Researcher: The target is free methionine-R-sulfoxide reductase from Mycoplasmatota.

Target sequence: MKDYQNLIAGEKKIYSILANTSAYIWEKYANLNWAGFYVNEDNCLYLHAFQGKVACSSIEFNRGVCGHAATTRKTVVVDDVNSFEDHIVCDINSKSEVVIPIIVDEQLFGVLDIDAPVIARFDKQTVSELEQLVQILQREIANLLR

Starting minibinder: RVPFANPKAFERLVELYEEHHPPNSPIEEEGKSLSIDEKGTITIKGPLSDEEFEEKVEKLEEKYLS

Predicted starting complex, target first:
Amino acid sequence: MKDYQNLIAGEKKIYSILANTSAYIWEKYANLNWAGFYVNEDNCLYLHAFQGKVACSSIEFNRGVCGHAATTRKTVVVDDVNSFEDHIVCDINSKSEVVIPIIVDEQLFGVLDIDAPVIARFDKQTVSELEQLVQILQREIANLLR
Amino acid sequence: RVPFANPKAFERLVELYEEHHPPNSPIEEEGKSLSIDEKGTITIKGPLSDEEFEEKVEKLEEKYLS
């Protein structure tokens, strides 16, 4: 992830980091139909920078994959989103999803949400790479908020 | 679309992980599985109803709380 570290190093605005992170993921990983962020404000997730089609503007905690990841603060991987009864449909072409919580100074900053138009897109190696990316992102956000 | 029948099941799974740190030993049945790994990552494979999800959480609890 050295190339990602170099991409966001020295950035001064959190929005720019999130926008370029979304673009970086979109280019690096084939066969995605959405990649972006929801940011936590008063225990509700609000749409932030992304790549892909129009999306839900907000997501409540404990709703959908994003809401459950936000509440539990654990990464959630769903091989088939249509089998998950409490999911929020923002794009009917999405078939699998990974959501990684972003924790800064022991607080939920938001989530990284990635959707793919094929079942089981996010294997262990892909999730591990994305979690390493989120660790780098978390450090950079923490530096900016100081 | 129906709400998650028992949102507490996700919380129970996380509590099991936090207290016991079980090895990644998924509950698999006919191509469906639920697991939580050593990092706390929750993976859901195959179509699971709310009841099936809750049943797999119960099986994980039985396995690691005995």
């Amino acid at each position: 992830m050295k190339d990602y570290q170099n991409l966001i190093a020295g950035e001064k605005k959190i929005y720019s980091i999130l926008a370029n992170t979304s673009a970086y993921i979109w280019e690096k990983y084939a066969n995605l139909n959405w990649a972006g962020f929801y940011v936590n404000e008063d225990n509700c997730l609000y749409l932030h920078a992304f790549q892909g089609k129009v999306a839900c503007s907000s997501i409540e905690f404990n709703r959908g994959v994003c809401g459950h990841a936000a509440t539990t603060r654990k990464t959630v991987v769903v091989d088939d989103v249509n089998s998950f009864e409490d999911h929020i449909v923002c794009d009917i072409n999405s078939k699998s999803e990974v959501v990684i919580p972003i924790i800064v100074d022991e607080q939920l900053f938001g989530v990284l949400d990635i959707d793919a138009p094929v079942i089981a897109r996010f294997d262990k190696q892909t999730v591990s790479e994305l979690e390493q990316l989120v660790q780098i992102l978390q450090r950079e956000i923490a530096n900016l908020l100081r | 679309r129906v709400p998650f029948a028992n949102p507490k099941a996700f919380e129970r799974l996380v509590e099991l992980y936090e207290e016991h740190h079980p090895p990644n030993s998924p509950i698999e049945e006919e191509g469906k599985s639920l697991s939580i790994d050593e990092k706390g990552t929750i993976t859901i494979k195959g179509p699971l109803s709310d009841e099936e999800f809750e049943e797999k959480v119960e099986k994980l609890e039985e396995k690691y709380l005995s």

Modeller: All structures and effects on binding here are computed, not measured, and reflect how a prediction model judges the interface.

Researcher: What does V2I+P3G+N6S+G46Y do to the starting binder?

Modeller: It is predicted to stabilize the complex and becomes the running best. In the binder's N-terminal loop, V2 has no lasting contact, whereas I2 forms backbone hydrogen bonds with target G64 and V65 and rests against V65 and V81. Binder G3, S6 and Y46 only graze the target. Binder I42 gains packing against target K74, while binder K45 leaves target D79. A flexible glycine may let the loop settle, but no mutation can be credited alone.

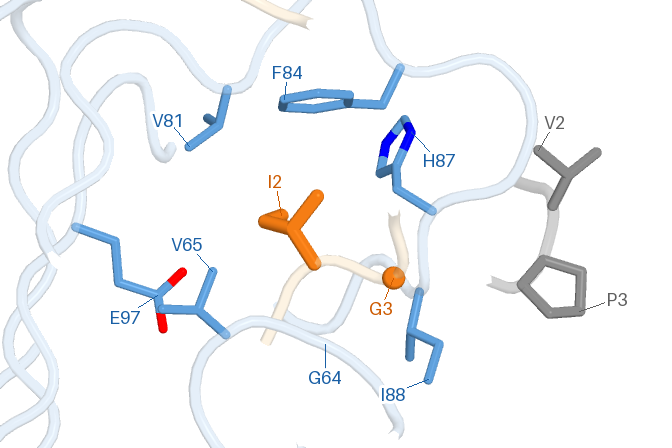
V2I and P3G near target G64, V65 and V81, with the old binder laid onto the new pose, old side chains gray, new ones orange and target residues blue. Throughout, dashed lines are the polar contacts of just the one model drawn; a bond that most other predictions lack is treated as absent in the text.

Researcher: What about P7I+L16F+N24E on that background?

Modeller: This mutant is predicted to bind more weakly, so the running best stays. Binder P7, in the first helix, sits against target N62 and H68, while binder L16 and N24 have no steady partners. The mutant cannot be placed reliably, so contacts do not explain the decline.

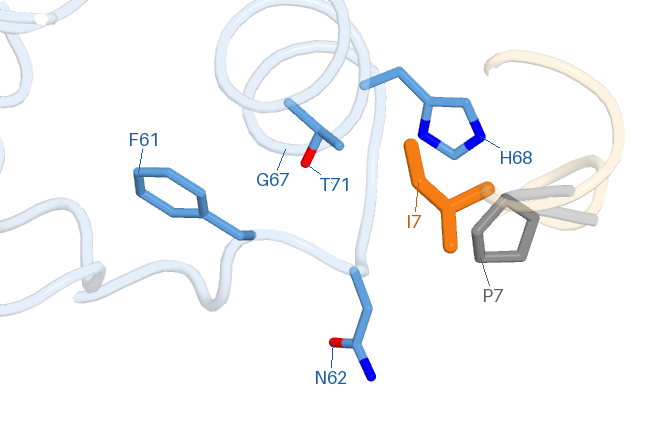
P7I beside target N62, H68 and T71.

Researcher: And P7I+L16F+Y46G?

Modeller: The predicted effect is neutral, and the mutations are not kept. Binder I7 retains proline's partners and also reaches target T71. Binder F16 stays off the interface, and the G46 backbone hydrogen-bonds to target S83. The pose shifts, with binder S6 bonding to target H68 and binder T43 meeting target V77, but binder I42 loses its packing against target K74 and V76. Gains and losses may cancel.

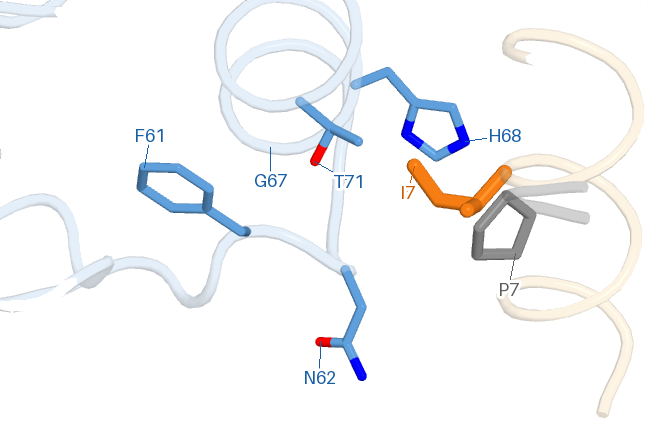
P7I with target F61, N62, G67, H68 and T71.

Researcher: How does P7I+E11M+Y46G compare?

Modeller: It is predicted to bind about as well as the running best, which stands. Binder I7 lies against target H68 and T71, without N62. In the same helix, M11 reaches target T72, where the glutamate had no steady contact, and binder G46 pairs with the backbone of target D80. Binder T43 again gains packing as I42 loses it, so the added nonpolar contact comes with no net benefit.

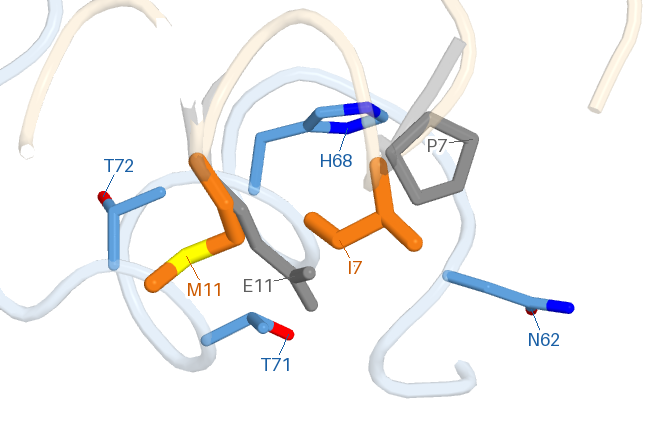
P7I and E11M near target H68, T71 and T72.

Researcher: What happens with I2E+I44T+L48I?

Modeller: The calculation strongly disfavors it, and it is dropped. In the running best, binder I2 nestles against target V65 and V81. Binder I44, in the third strand, pairs with the backbone of target V77 and D79 and leans on V78, while binder L48 has no regular contact. Polar replacements plausibly suit those valines poorly, though there is no dependable pose to show it.

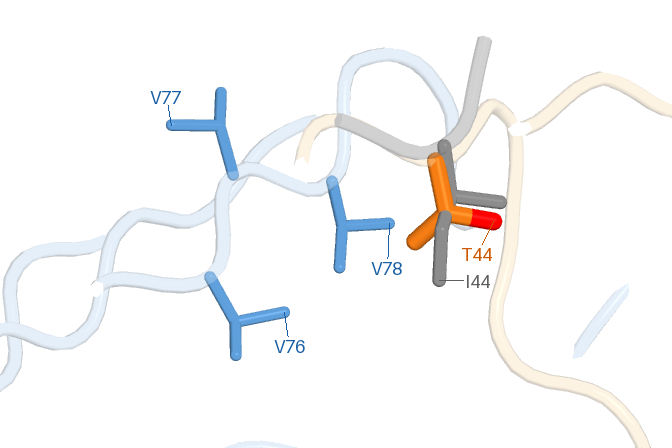
I44T beside target V76, V77 and V78.

Researcher: What is the call on I2M+E18D+G40A+I44V?

Modeller: It is much less likely to bind, by the model, and is set aside. Its placement is uncertain, so only the old contacts offer clues. Binder E18 forms a salt bridge with target K74, which a shorter aspartate might struggle to reach. Binder G40 skims target K74 and T75, where a methyl group could crowd the strand. The packing residues I2 and I44 also change shape, leaving several possible causes.

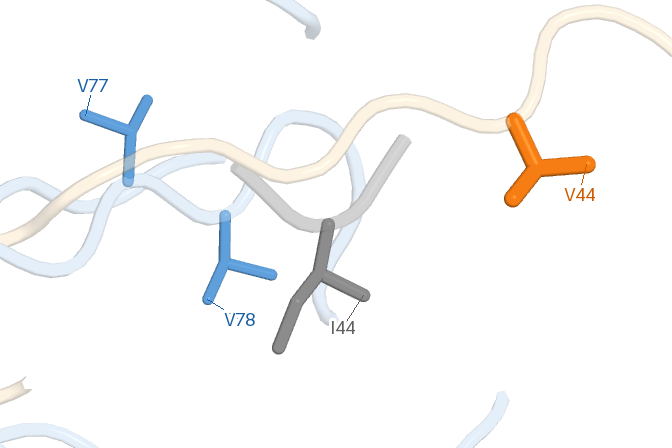
I44V near target V77 and V78, with the mutant laid onto the earlier design's pose.

Researcher: And R1Y+E18R+I42V?

Modeller: The predicted effect is strongly negative, so the running best holds. Binder R1 forms salt bridges with target D113 and D115, which tyrosine cannot make. E18R puts a positive charge where the binder faced target K74. I42V shortens a strand residue that lies against target K74 and V76 and pairs with the backbone of T75 and V77. Any of these could hurt, and no trustworthy pose emerges to separate them.

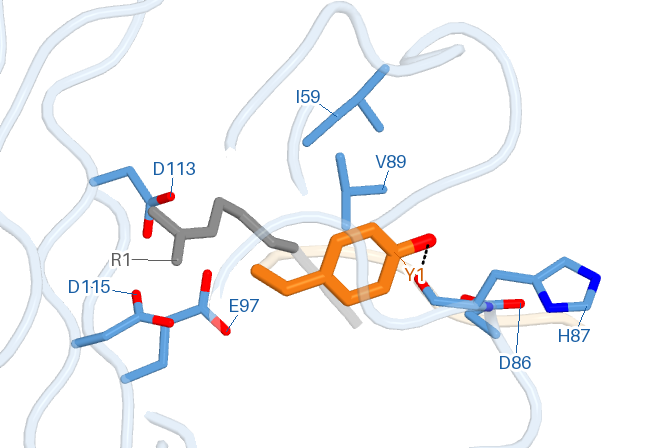
R1Y with target E97, D113 and D115.

Researcher: How does I2Q+S6Y+F10E+I42V fare?

Modeller: It is predicted to bind far more weakly and is not kept. Binder F10, in the first helix, covers target H68 and T72, and glutamate replaces that aromatic surface with a charge. Binder position 2 turns polar, position 6 becomes bulky beside target H68, and I42 again shrinks. Lost hydrophobic packing is a reasonable guess, but the new arrangement is unresolved.

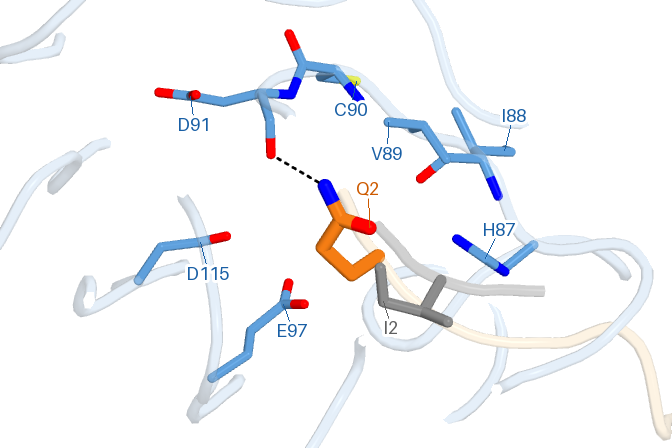
I2Q with target H87, I88, V89 and C90.

Researcher: What about G3V+I42V+L48I+V57L?

Modeller: This set is predicted to destabilize the complex greatly and is discarded. It too lacks a reliable pose. Binder L48 and V57 have no steady target contacts beforehand, while G3 brushes target G64 and D86 to I88, where valine may not fit. Every mutant containing I42V has fared badly, which casts suspicion on it without isolating it.

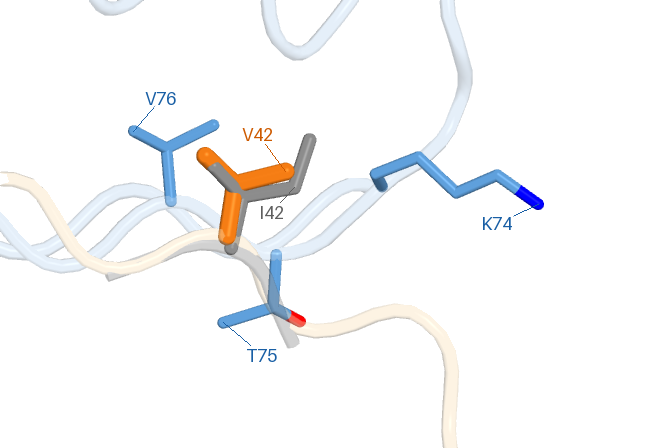
I42V beside target K74, T75 and V76.

Researcher: What does A5P+P7I give?

Modeller: It is predicted to bind more tightly and becomes the running best. Binder P5 keeps alanine's backbone hydrogen bond to target H68, and binder I7 adds target T71 to N62 and H68. Binder F4 gains packing against target G64 and H68, and binder T43 against target V77, although binder I42 leaves target V76. Earlier mutants with P7I brought no gain, so proline may help by stiffening the loop around F4, alone or together with I7.

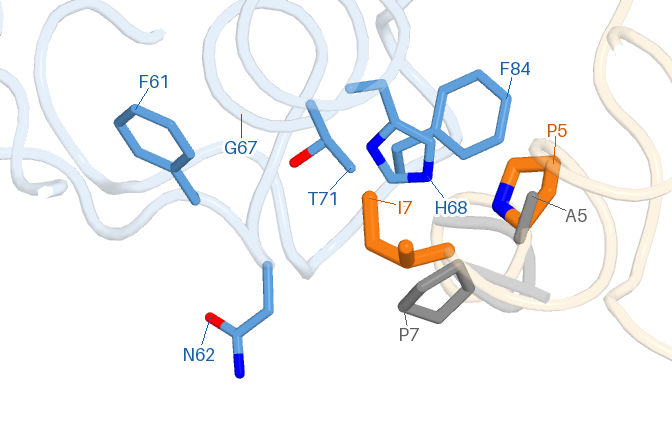
A5P and P7I near target N62, H68, T71 and F84.

Researcher: From there, what about R1K+I2V+T43S?

Modeller: Predicted binding is essentially unchanged, and the running best stays. The binder's N-terminus now lies by target N82 to E85. K1 gives up arginine's salt bridge to target E85 and hydrogen bond to N82, while binder V2, like I2 here, makes only glancing contact. Binder S43 loosens from target V77, and binder K39 loses its bridge to target E131. These contacts appear dispensable in this setting.

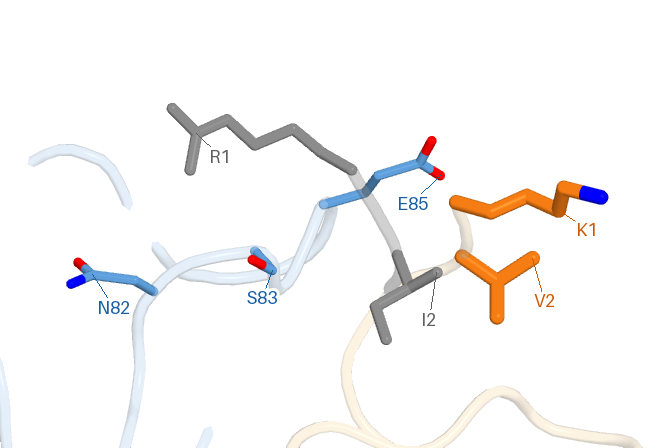
R1K and I2V near target N82, S83 and E85.

Researcher: And F4H+E11A+P47L?

Modeller: That mutant is heavily disfavored by the calculation and goes no further. Binder F4 fits among target G64, V65, H68, V78 and F84, whereas H4 merely grazes target D86. Binder L47 keeps proline's contact with target S83 but not D80, and binder T43 leaves target V77. Position 11 hardly touches either way. The likeliest cause is that the more polar histidine abandons a largely hydrophobic patch.

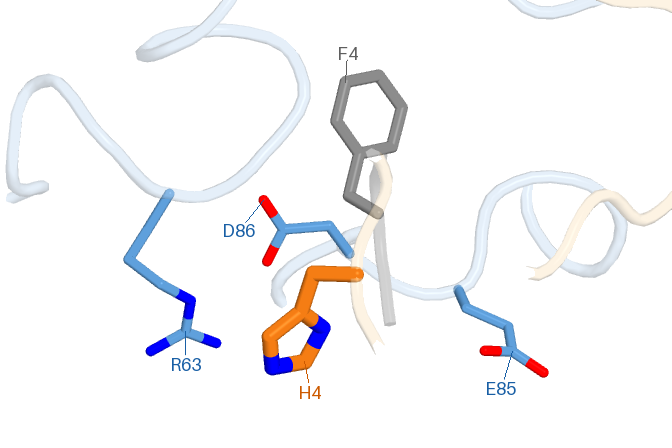
F4H with target R63, E85 and D86, the old binder laid onto the new pose.

Researcher: How about P5G+P47K?

Modeller: The predicted effect is negative, so both prolines stay. Binder G5 preserves the backbone bond to target H68, but binder F4 slips off target G64 and F84, and binder I7 off target N62. Binder K47 only brushes target N82, where proline rested against D80 and S83. Both loops may become too flexible to hold their contacts.

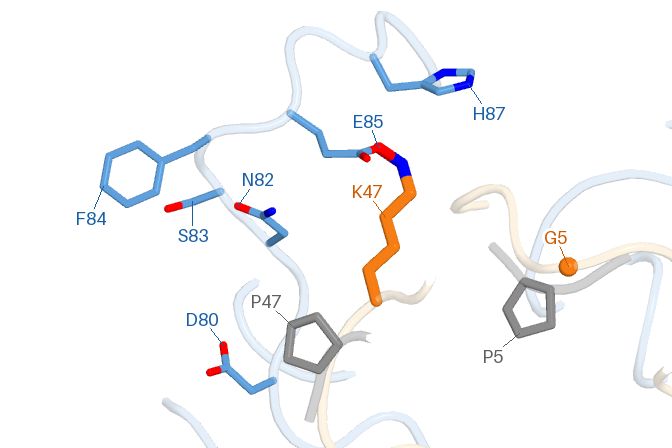
P5G and P47K near target D80, N82, S83 and F84.

Researcher: What follows from I7V+E18R+P47V?

Modeller: By the model, it is less likely to bind, and it is not adopted. Binder V7 falls short of target T71, and binder R18 loses the salt bridge to target K74. The pose shifts, with binder V47 making backbone hydrogen bonds to target D80 and S83 and touching V81 and F84. The binder's strand gains packing too, but F4 loses target V78 and F84, and F10 loses target V76. The new contacts apparently fail to compensate.

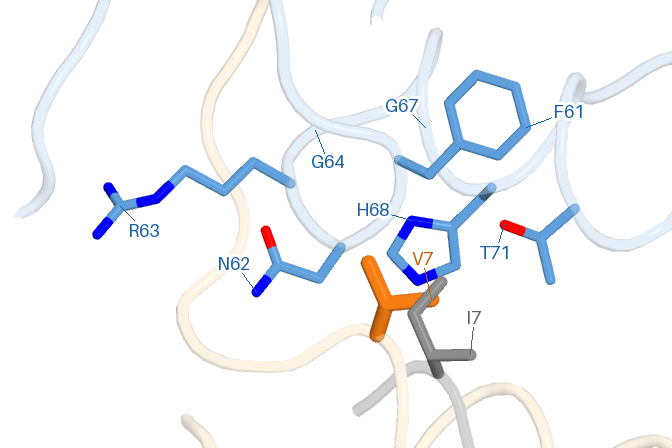
I7V beside target N62, H68 and T71.

Researcher: What about L16F+N24E+Y46G?

Modeller: It is predicted to bind far more tightly and becomes the running best. Binder E24, at a previously unengaged loop position, forms a salt bridge with target K124, replacing one from binder E38. Binder Y46 had no steady contact, whereas the G46 backbone hydrogen-bonds to target D79, which binder K45 touches again. F16 stays off the interface. Each mutation appeared earlier without a gain, so the benefit seems to depend on the combination or the background.

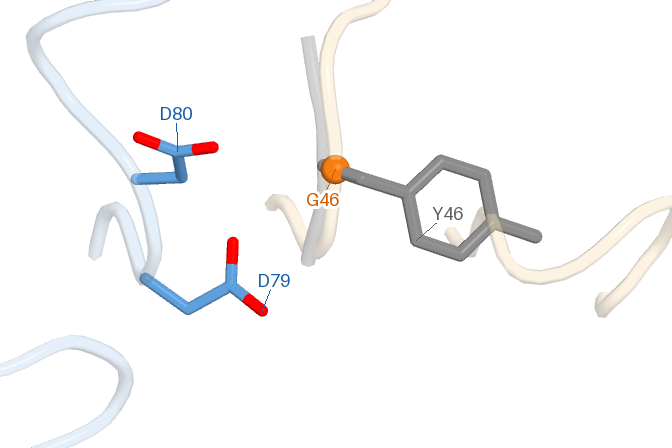
Y46G beside target D79 and D80.

Researcher: And R1Y+G3R+E11Q+E24K?

Modeller: It is predicted to destabilize the complex sharply, so the running best stands. Binder Y1 rests on target E85 as arginine did, and positions 3 and 11 keep their faint contacts. The clear difference is that binder K24 loses the bridge to target K124. Charge reversal is the most plausible cause, though it is not tested alone.

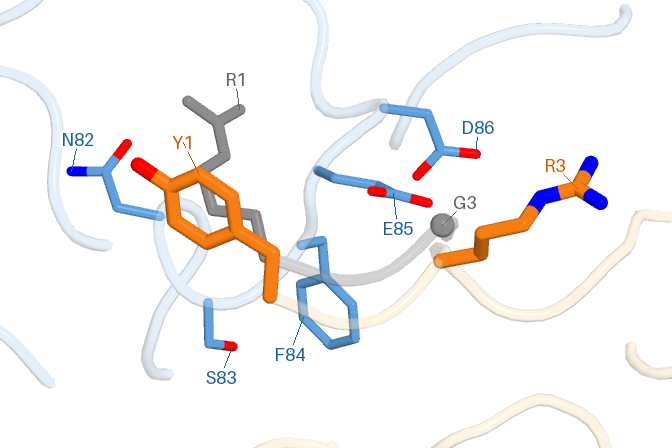
R1Y and G3R near target F84, E85 and D86.

Researcher: Which design is best overall?

Modeller: The one carrying V2I+P3G+A5P+N6S+P7I+L16F+N24E, with position 46 back to glycine. It is predicted to bind far more tightly than the starting binder, and its interface is modelled with confidence.

Final sequence: RIGFPSIKAFERLVEFYEEHHPPESPIEEEGKSLSIDEKGTITIKGPLSDEEFEEKVEKLEEKYLS

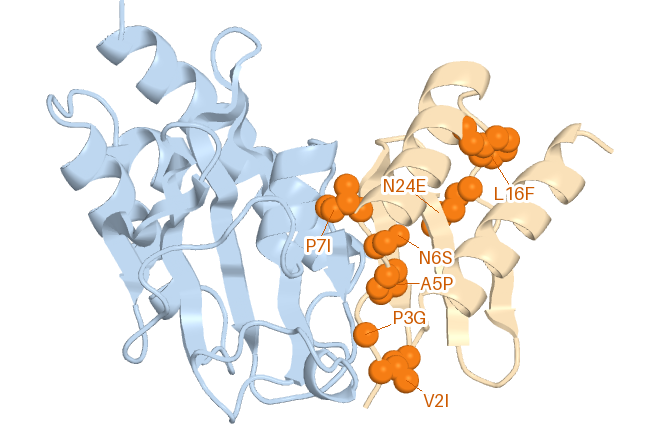
The whole final complex, with the target pale blue, the binder pale orange and side chains that differ from the start as orange spheres.

Researcher: What does this target want from a binder?

Modeller: The predictions favor hydrophobic side chains around target H68: binder F4 reaching target V65, V78 and F84, binder I7 spanning target N62 to T71, and an aromatic F10. They also favor a binder strand whose I42 and I44 pair with the backbone of target T75, V77 and D79, followed by a glycine at 46, with prolines at 5 and 47 perhaps steadying the loops. Glutamates at binder 18 and 24 complement target K74 and K124.

The calculation disfavors mutants that put positive charge at binder 18 or 24, put polar residues at 2, 4, 10 or 44, shorten the strand isoleucines, or replace those prolines. Conservative changes at 1, 2 and 43 can be tolerated. Because the mutations come in groups, each preference for a single position remains an inference.